Substitutions in a minibinder against a fungal MATH domain protein

The starting design is a 77-residue minibinder modelled against a MATH domain-containing protein from Eurotiomycetidae. All structures and binding effects described here are computed; none is measured.

Target sequence: MPSNKDRLYVVLYARGGAPTMPGKEDTYHWSFIVGPKIETEGKRGVRYHAKEKPKAGGGSTWLFEEFECQLTATSMLLVRVMVGKVEDGNRLVQILRTTPIRQDQVGWNCVVWIREALERLKADNTALGTSVIDWETVRNASMAYCQRKKDQHRFDGQGNFDMAKAPTYDLIERKETII

Starting design: MLRITRKEIKDYIRKHQNAEKLEGKDLILFVKVKIVGGKPVITNIEAYYADQRVPMSYMDEENPEGVYLLVFKLKFN

Predicted complex (target, then binder):
Amino acid sequence: MPSNKDRLYVVLYARGGAPTMPGKEDTYHWSFIVGPKIETEGKRGVRYHAKEKPKAGGGSTWLFEEFECQLTATSMLLVRVMVGKVEDGNRLVQILRTTPIRQDQVGWNCVVWIREALERLKADNTALGTSVIDWETVRNASMAYCQRKKDQHRFDGQGNFDMAKAPTYDLIERKETII
Amino acid sequence: MLRITRKEIKDYIRKHQNAEKLEGKDLILFVKVKIVGGKPVITNIEAYYADQRVPMSYMDEENPEGVYLLVFKLKFN
Repeated sequence: MPSNKDRLYVVLYARGGAPTMPGKEDTYHWSFIVGPKIETEGKRGVRYHAKEKPKAGGGSTWLFEEFECQLTATSMLLVRVMVGKVEDGNRLVQILRTTPIRQDQVGWNCVVWIREALERLKADNTALGTSVIDWETVRNASMAYCQRKKDQHRFDGQGNFDMAKAPTYDLIERKETII
Repeated sequence: MLRITRKEIKDYIRKHQNAEKLEGKDLILFVKVKIVGGKPVITNIEAYYADQRVPMSYMDEENPEGVYLLVFKLKFN
């Protein structure tokens, strides 16, 4: 039976600044979006991430944000990578809401939050059905897909792309589903 | 289809902004558009050098009119 389960995406946003991680994953801002399988006009999703907030006097803090969002390409969004079908939405949200913000850990950032959340989802083994959530696999696919879209001139006005659409790669089926 | 070309972006920057400061730089641009007669029209561009952190507020629904991100190198002439 085909299912109408919601989808979990790893989403990369433009961030700016020099990356600090050895793999340069923090070239981007990383988040999750949970959204419907079928993305008809007007459908919405929810973004979950550790959001960076500037402090007065310099530096930044991190805080968890759960934010209802549109599913089309808007501000900062570069690519989406579909990593799982949601089996138990309440359990999924509970895991994301309880994934810690490790504000004072050296080198901690939104990428580390995503890694820990994926590890917790994998250990839980009930919130998601069919999924690909091994951190190394998700990291490699997400970084490569974003680089591939850059190489295609997806983001620089030199290509012929619909800028309202969010480029999307299905990591389960290993195919692009939105160009 | 919502399409904004590199030429349109460059033309807007040359007319309304300081293109000399942006020449030859890797930029992150937030291009605000509105739909006029079924066509996208640029109403503003906010430019960041790629080595700057961009404000996280661009992720929020503070831009309901469809601000679209373009990430590219920009050269004039």

The binder's first few residues lie along the target loop from Gly157 to Ala164. A binder loop, Ala50 to Val54, forms backbone hydrogen bonds with target Arg15 and Gly17. In the binder's second helix, Met59 nestles among target Tyr13, His29, Arg47, His49 and Met76, while Asp60 forms salt bridges with target Arg47 and Lys51. Each design below makes one substitution in the reference, the best design so far.

1. Problem: What is the expected affinity change for the Phe72Tyr variant? Solution: A large decrease. Phe72, in the binder's third strand, rests against target Asp156. Tyrosine adds only a hydroxyl, yet the variant cannot be placed reliably on the target, so no new contacts are available to explain the loss. The starting design remains the reference.

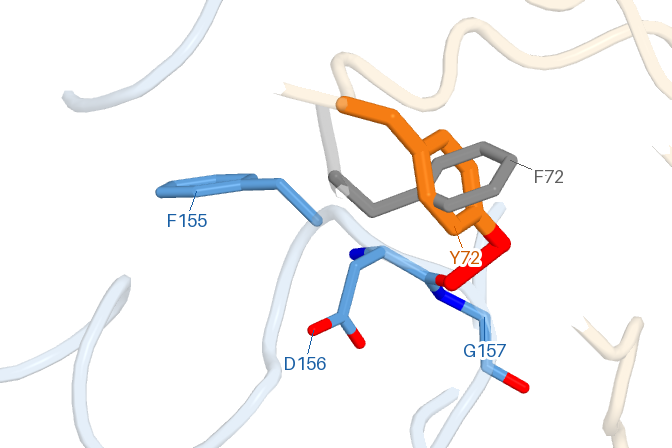
Phe72Tyr beside target Phe155, Asp156 and Gly157, with the old side chain gray, the new one orange and target residues blue. The close-ups each come from a single predicted structure, whose polar contacts are dashed; the description keeps to bonds found in a majority of the models.

2. Problem: Say what Arg6Tyr is predicted to do to the interaction with the target. Solution: It tightens the modelled interaction. In the first helix, tyrosine keeps arginine's backbone hydrogen bond with target Gly157 and its packing against Gly157 and Gln158, but gives up a hydrogen bond to Gln158. Elsewhere, binder Glu62 gains contact with target Gln70, while binder Tyr68 and Leu70 leave target Ala164 and Met163. A rigid ring may suit this target loop better than a flexible, charged chain. This design becomes the reference.

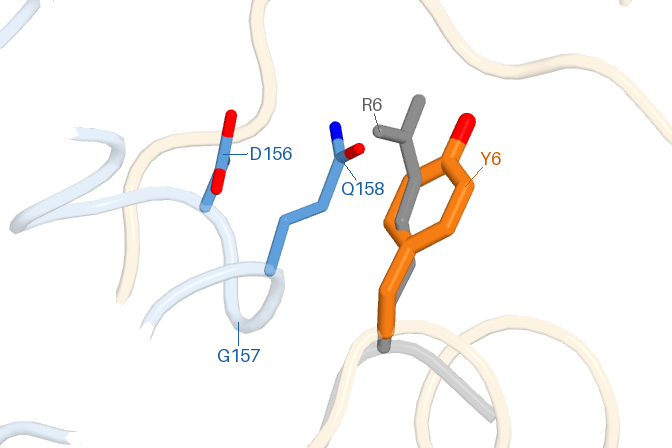
Arg6Tyr with target Asp156, Gly157 and Gln158.

3. Problem: Does Gln17Met leave the predicted affinity intact? Solution: Yes, it is essentially unchanged. Neither side chain at this loop position makes lasting contact with the target, which probably explains why exchanging a polar amide for a hydrophobic group matters little. The reference stands.

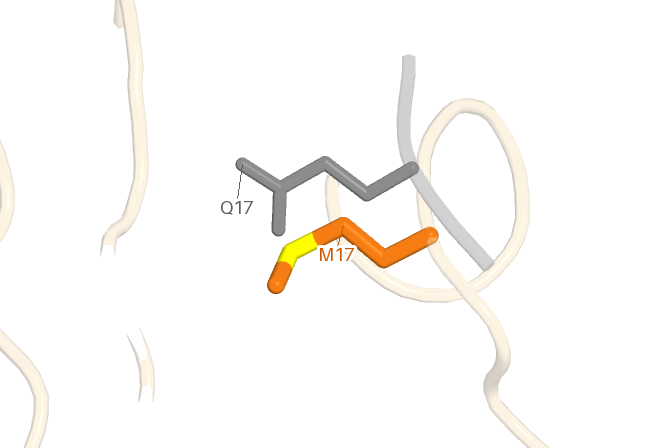
Gln17Met, with no target residue near enough to draw.

4. Problem: What affinity change is expected from Glu46Lys? Solution: None to speak of. The substitution reverses a charge in the second strand, but neither glutamate nor lysine has a steady partner on the target, so there appears to be no pairing to gain or lose. Glu46 stays.

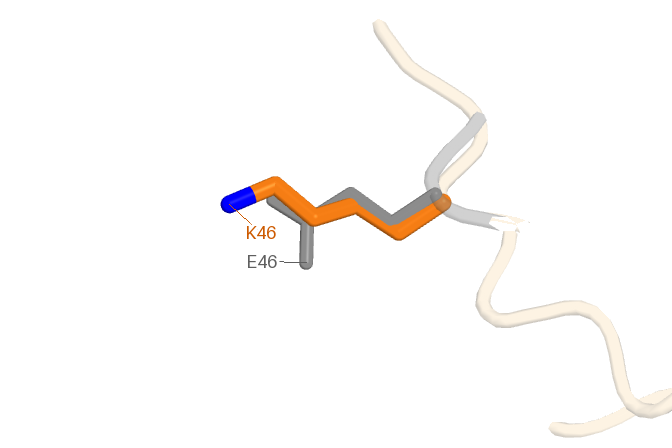
Glu46Lys, with no target residue within drawing range.

5. Problem: Say what Leu70Ile does to the modelled interaction. Solution: Nothing notable; the interaction holds. In the reference, Leu70 of the third strand forms backbone hydrogen bonds with target Phe155 and Asp156 and leans on Phe155. Isoleucine, which branches closer to the backbone, sits against target Ala14 and Met76 instead. One set of contacts may compensate for the other. Leu70 is kept.

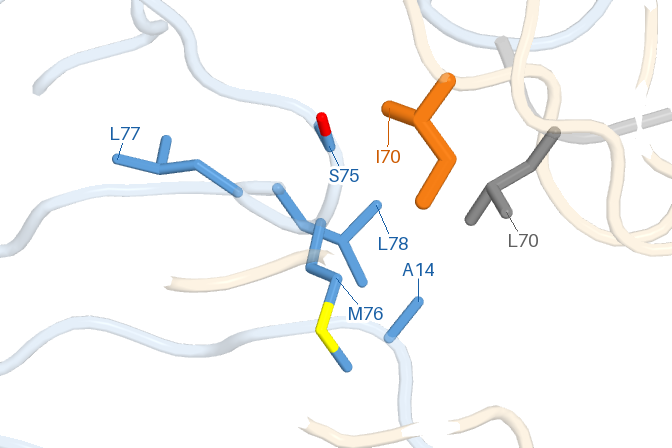
Leu70Ile with target Ala14, Ser75, Met76, Leu77 and Leu78, the old binder superimposed on the new pose.

6. Problem: Does Glu62Ala preserve the computed affinity? Solution: Yes, it stays about level. Loop residue Glu62 forms a salt bridge with target Arg44 and lies against Gln70, whereas alanine only grazes target Gln70 and Ala73. Binder Ile4, Tyr58 and Glu61 gain hydrogen bonds through their backbones, while Met1 and Leu2 lose some contacts. The salt bridge seems dispensable, perhaps because these shifts offset it. The reference is unchanged.

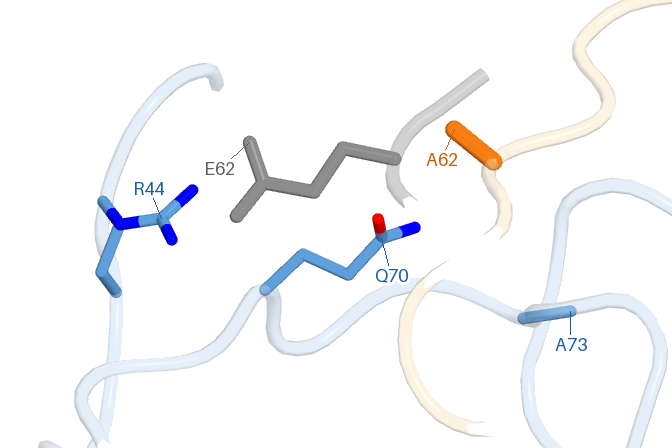
Glu62Ala with target Arg44, Gln70 and Ala73.

7. Problem: What is the expected affinity change for the Ile28Val variant? Solution: A decrease. Ile28, in the first strand, just brushes target Gly16, and valine, one carbon smaller, has no steady target contact. So faint a contact hardly explains the result, though the extra carbon might also support the binder's own fold. Ile28 stays.

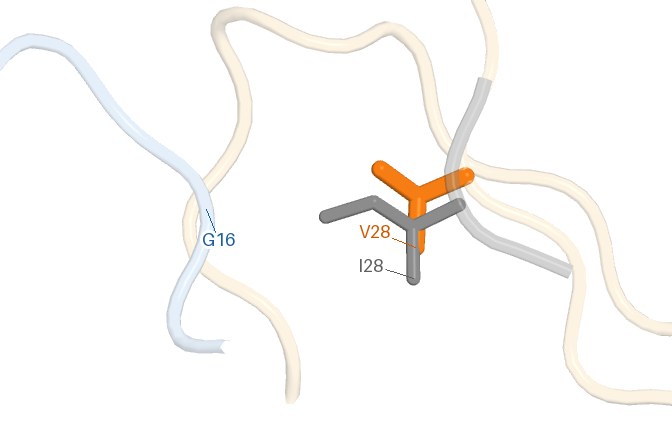
Ile28Val with target Gly16.

8. Problem: Say how Arg53Glu affects the predicted interaction. Solution: It loosens it greatly. Loop residue Arg53 forms a salt bridge with target Glu52 and lies against target Arg15 despite their shared positive charge. Glutamate might seem a natural partner for Arg15, but it holds on to neither residue. Binder Val54 also loses its backbone hydrogen bond with Arg15, and binder Phe30 leaves target Ser75 and Met76, although binder Glu61 gains a hydrogen bond to Ser75. Arginine probably helps anchor the whole loop, and it is retained.

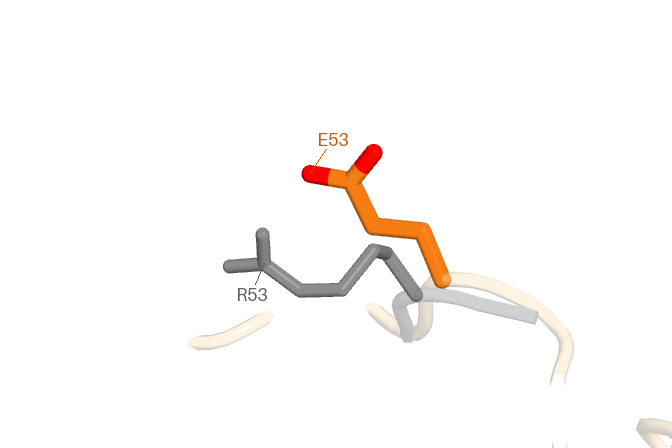
Arg53Glu, the old binder superimposed on the new pose, with no target residue near enough to draw.

9. Problem: Does Ala50Gln leave the predicted affinity intact? Solution: No, it drops sharply. Ala50 makes a backbone hydrogen bond with target Gly17, and with glutamine there the binder has no dependable placement. The longer side chain may crowd this binder loop or alter its shape, but that is only an inference. The reference keeps Ala50.

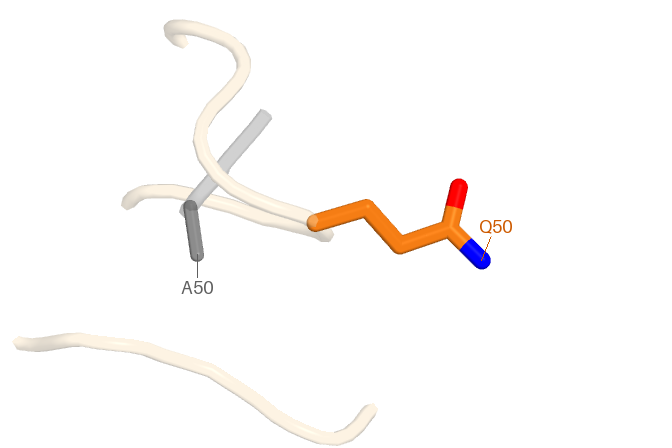
Ala50Gln, the variant superimposed on the earlier design's pose, with no target residue close enough to show.

10. Problem: What change in affinity is expected for Ile4Met? Solution: A decrease. Ile4, in the binder's opening loop, presses against target Met163. Methionine only skims target Gly157 and Met163, and binder Leu2 loses its packing against Met163 too. A branched side chain may steady this segment better than a flexible, unbranched one. Ile4 is kept.

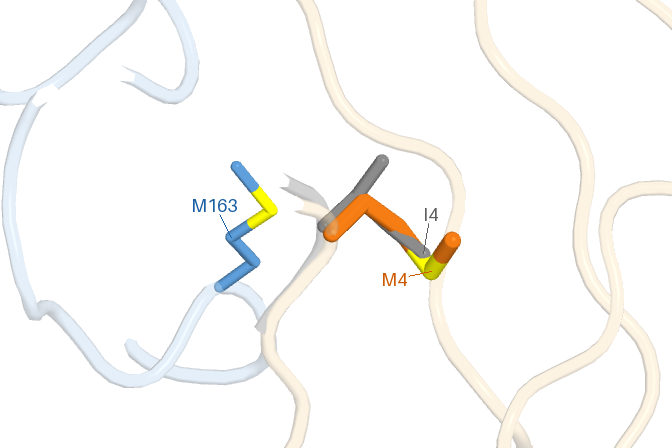
Ile4Met with target Met163.

11. Problem: Say what Phe72Gln does to the computed interaction. Solution: Nothing notable. In the current reference, Phe72 rests on target Lys150, which glutamine touches only lightly. The ring therefore seems unnecessary in this setting, and a simple intolerance of polar groups cannot explain the earlier tyrosine result, which arises in a different reference. Phe72 stays.

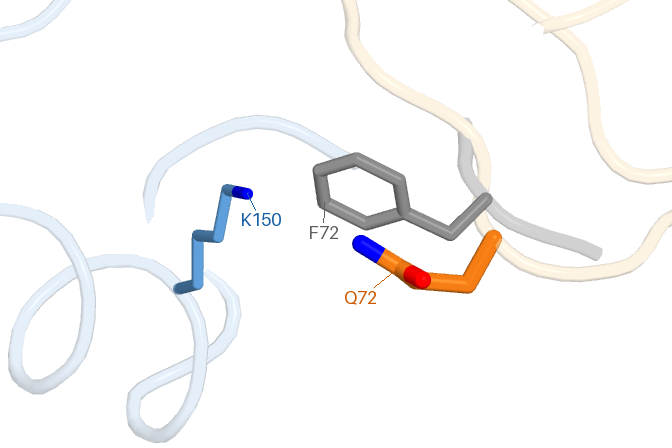
Phe72Gln with target Lys150.

12. Problem: Does Lys73Leu leave the predicted affinity intact? Solution: No, it actually increases, by a large margin. Lys73, in the third strand, has no lasting target contact. Leucine settles against target Leu78 and Phe155 and forms a backbone hydrogen bond with Phe155. These hydrophobic residues plausibly welcome leucine where a charge would be costly to bury. Binder Leu69 gains a backbone hydrogen bond with target Ser75, and binder Tyr68 regains target Ala164. In exchange, binder Tyr58 and Leu70 lose packing against target Ser75 and Phe155, respectively, and binder Glu65 nears the like charge of target Glu41. This design becomes the reference.

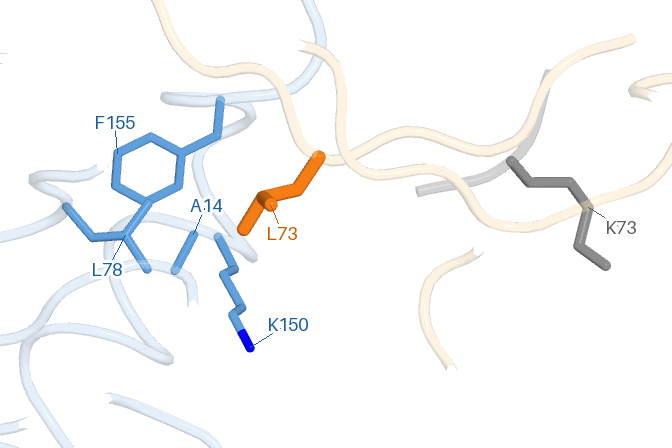
Lys73Leu with target Ala14, Leu78, Lys150 and Phe155, the old binder superimposed on the new pose.

13. Problem: What is the expected affinity change for the Ile4Leu variant? Solution: None of note. In this reference, Ile4 only grazes target Gly157, and leucine does the same. That fits a preference for branched side chains here, although the position may simply matter less now. The reference stands.

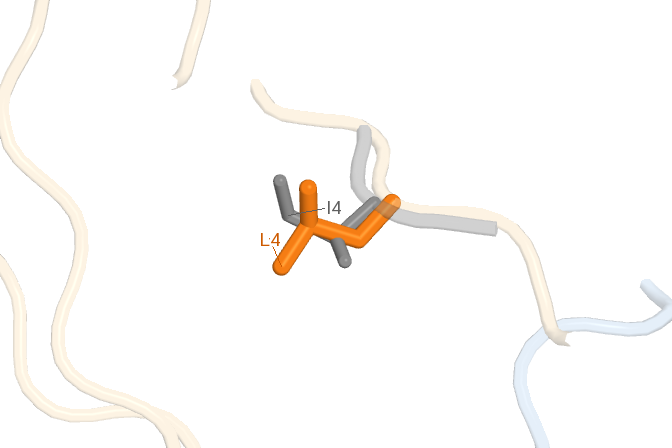
Ile4Leu, with no target residue near enough to draw.

14. Problem: Say what Met56Glu does to the predicted interaction. Solution: Very little; the interaction holds. Met56, in the second helix, lies against target His29 and Lys51. Glutamate keeps the Lys51 contact, loses His29 and comes close to the negative target Glu52. Attraction to the lysine may balance those costs. Met56 is retained.

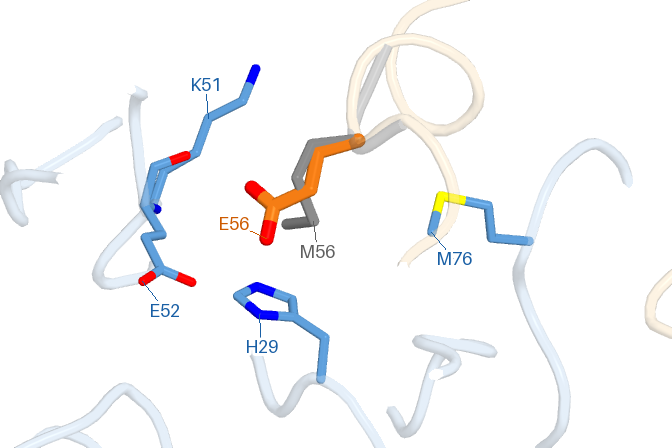
Met56Glu with target His29, Lys51, Glu52 and Met76.

15. Problem: Does Tyr58Phe preserve the modelled affinity? Solution: Yes, it is intact. At this second-helix position, both residues rest against target Met76 and hydrogen-bond to target Ser75 through their backbone. Neither contact appears to need the hydroxyl. The reference keeps Tyr58.

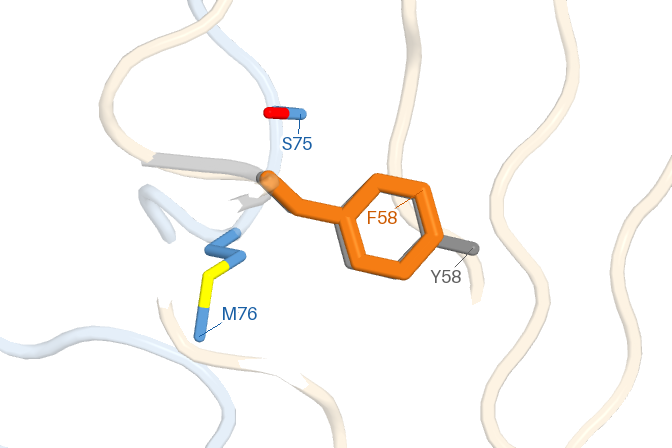
Tyr58Phe with target Ser75 and Met76.

The best design is design 12, which carries Arg6Tyr and Lys73Leu. It is predicted to bind far better than the starting design, and its interface is modelled with confidence.

Final design: MLRITYKEIKDYIRKHQNAEKLEGKDLILFVKVKIVGGKPVITNIEAYYADQRVPMSYMDEENPEGVYLLVFLLKFN

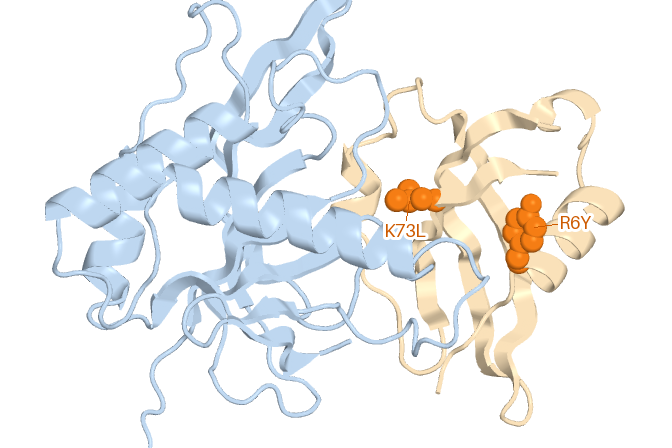
The final complex, with the target pale blue, the binder pale orange and the side chains that differ from the start as orange spheres.

For this target, the predictions favor a hydrophobic leucine at binder position 73, against target Leu78 and Phe155, and tyrosine over arginine at position 6, against target Gly157 and Gln158. They also favor keeping the binder loop beside target Arg15 and Gly17 as it is, with a small Ala50 and a positive Arg53 paired with target Glu52. Binder Met59 in its pocket and Asp60 with its salt bridges persist from start to finish, suggesting a hydrophobic and an acidic anchor, though neither is tested by substitution.

The predictions disfavor glutamate at binder position 53, glutamine at 50 and tyrosine at 72, and less strongly valine at 28 and methionine at 4. They tolerate the substitutions tried at positions 17, 46, 56, 58, 62 and 70, as well as leucine at 4 and glutamine at 72.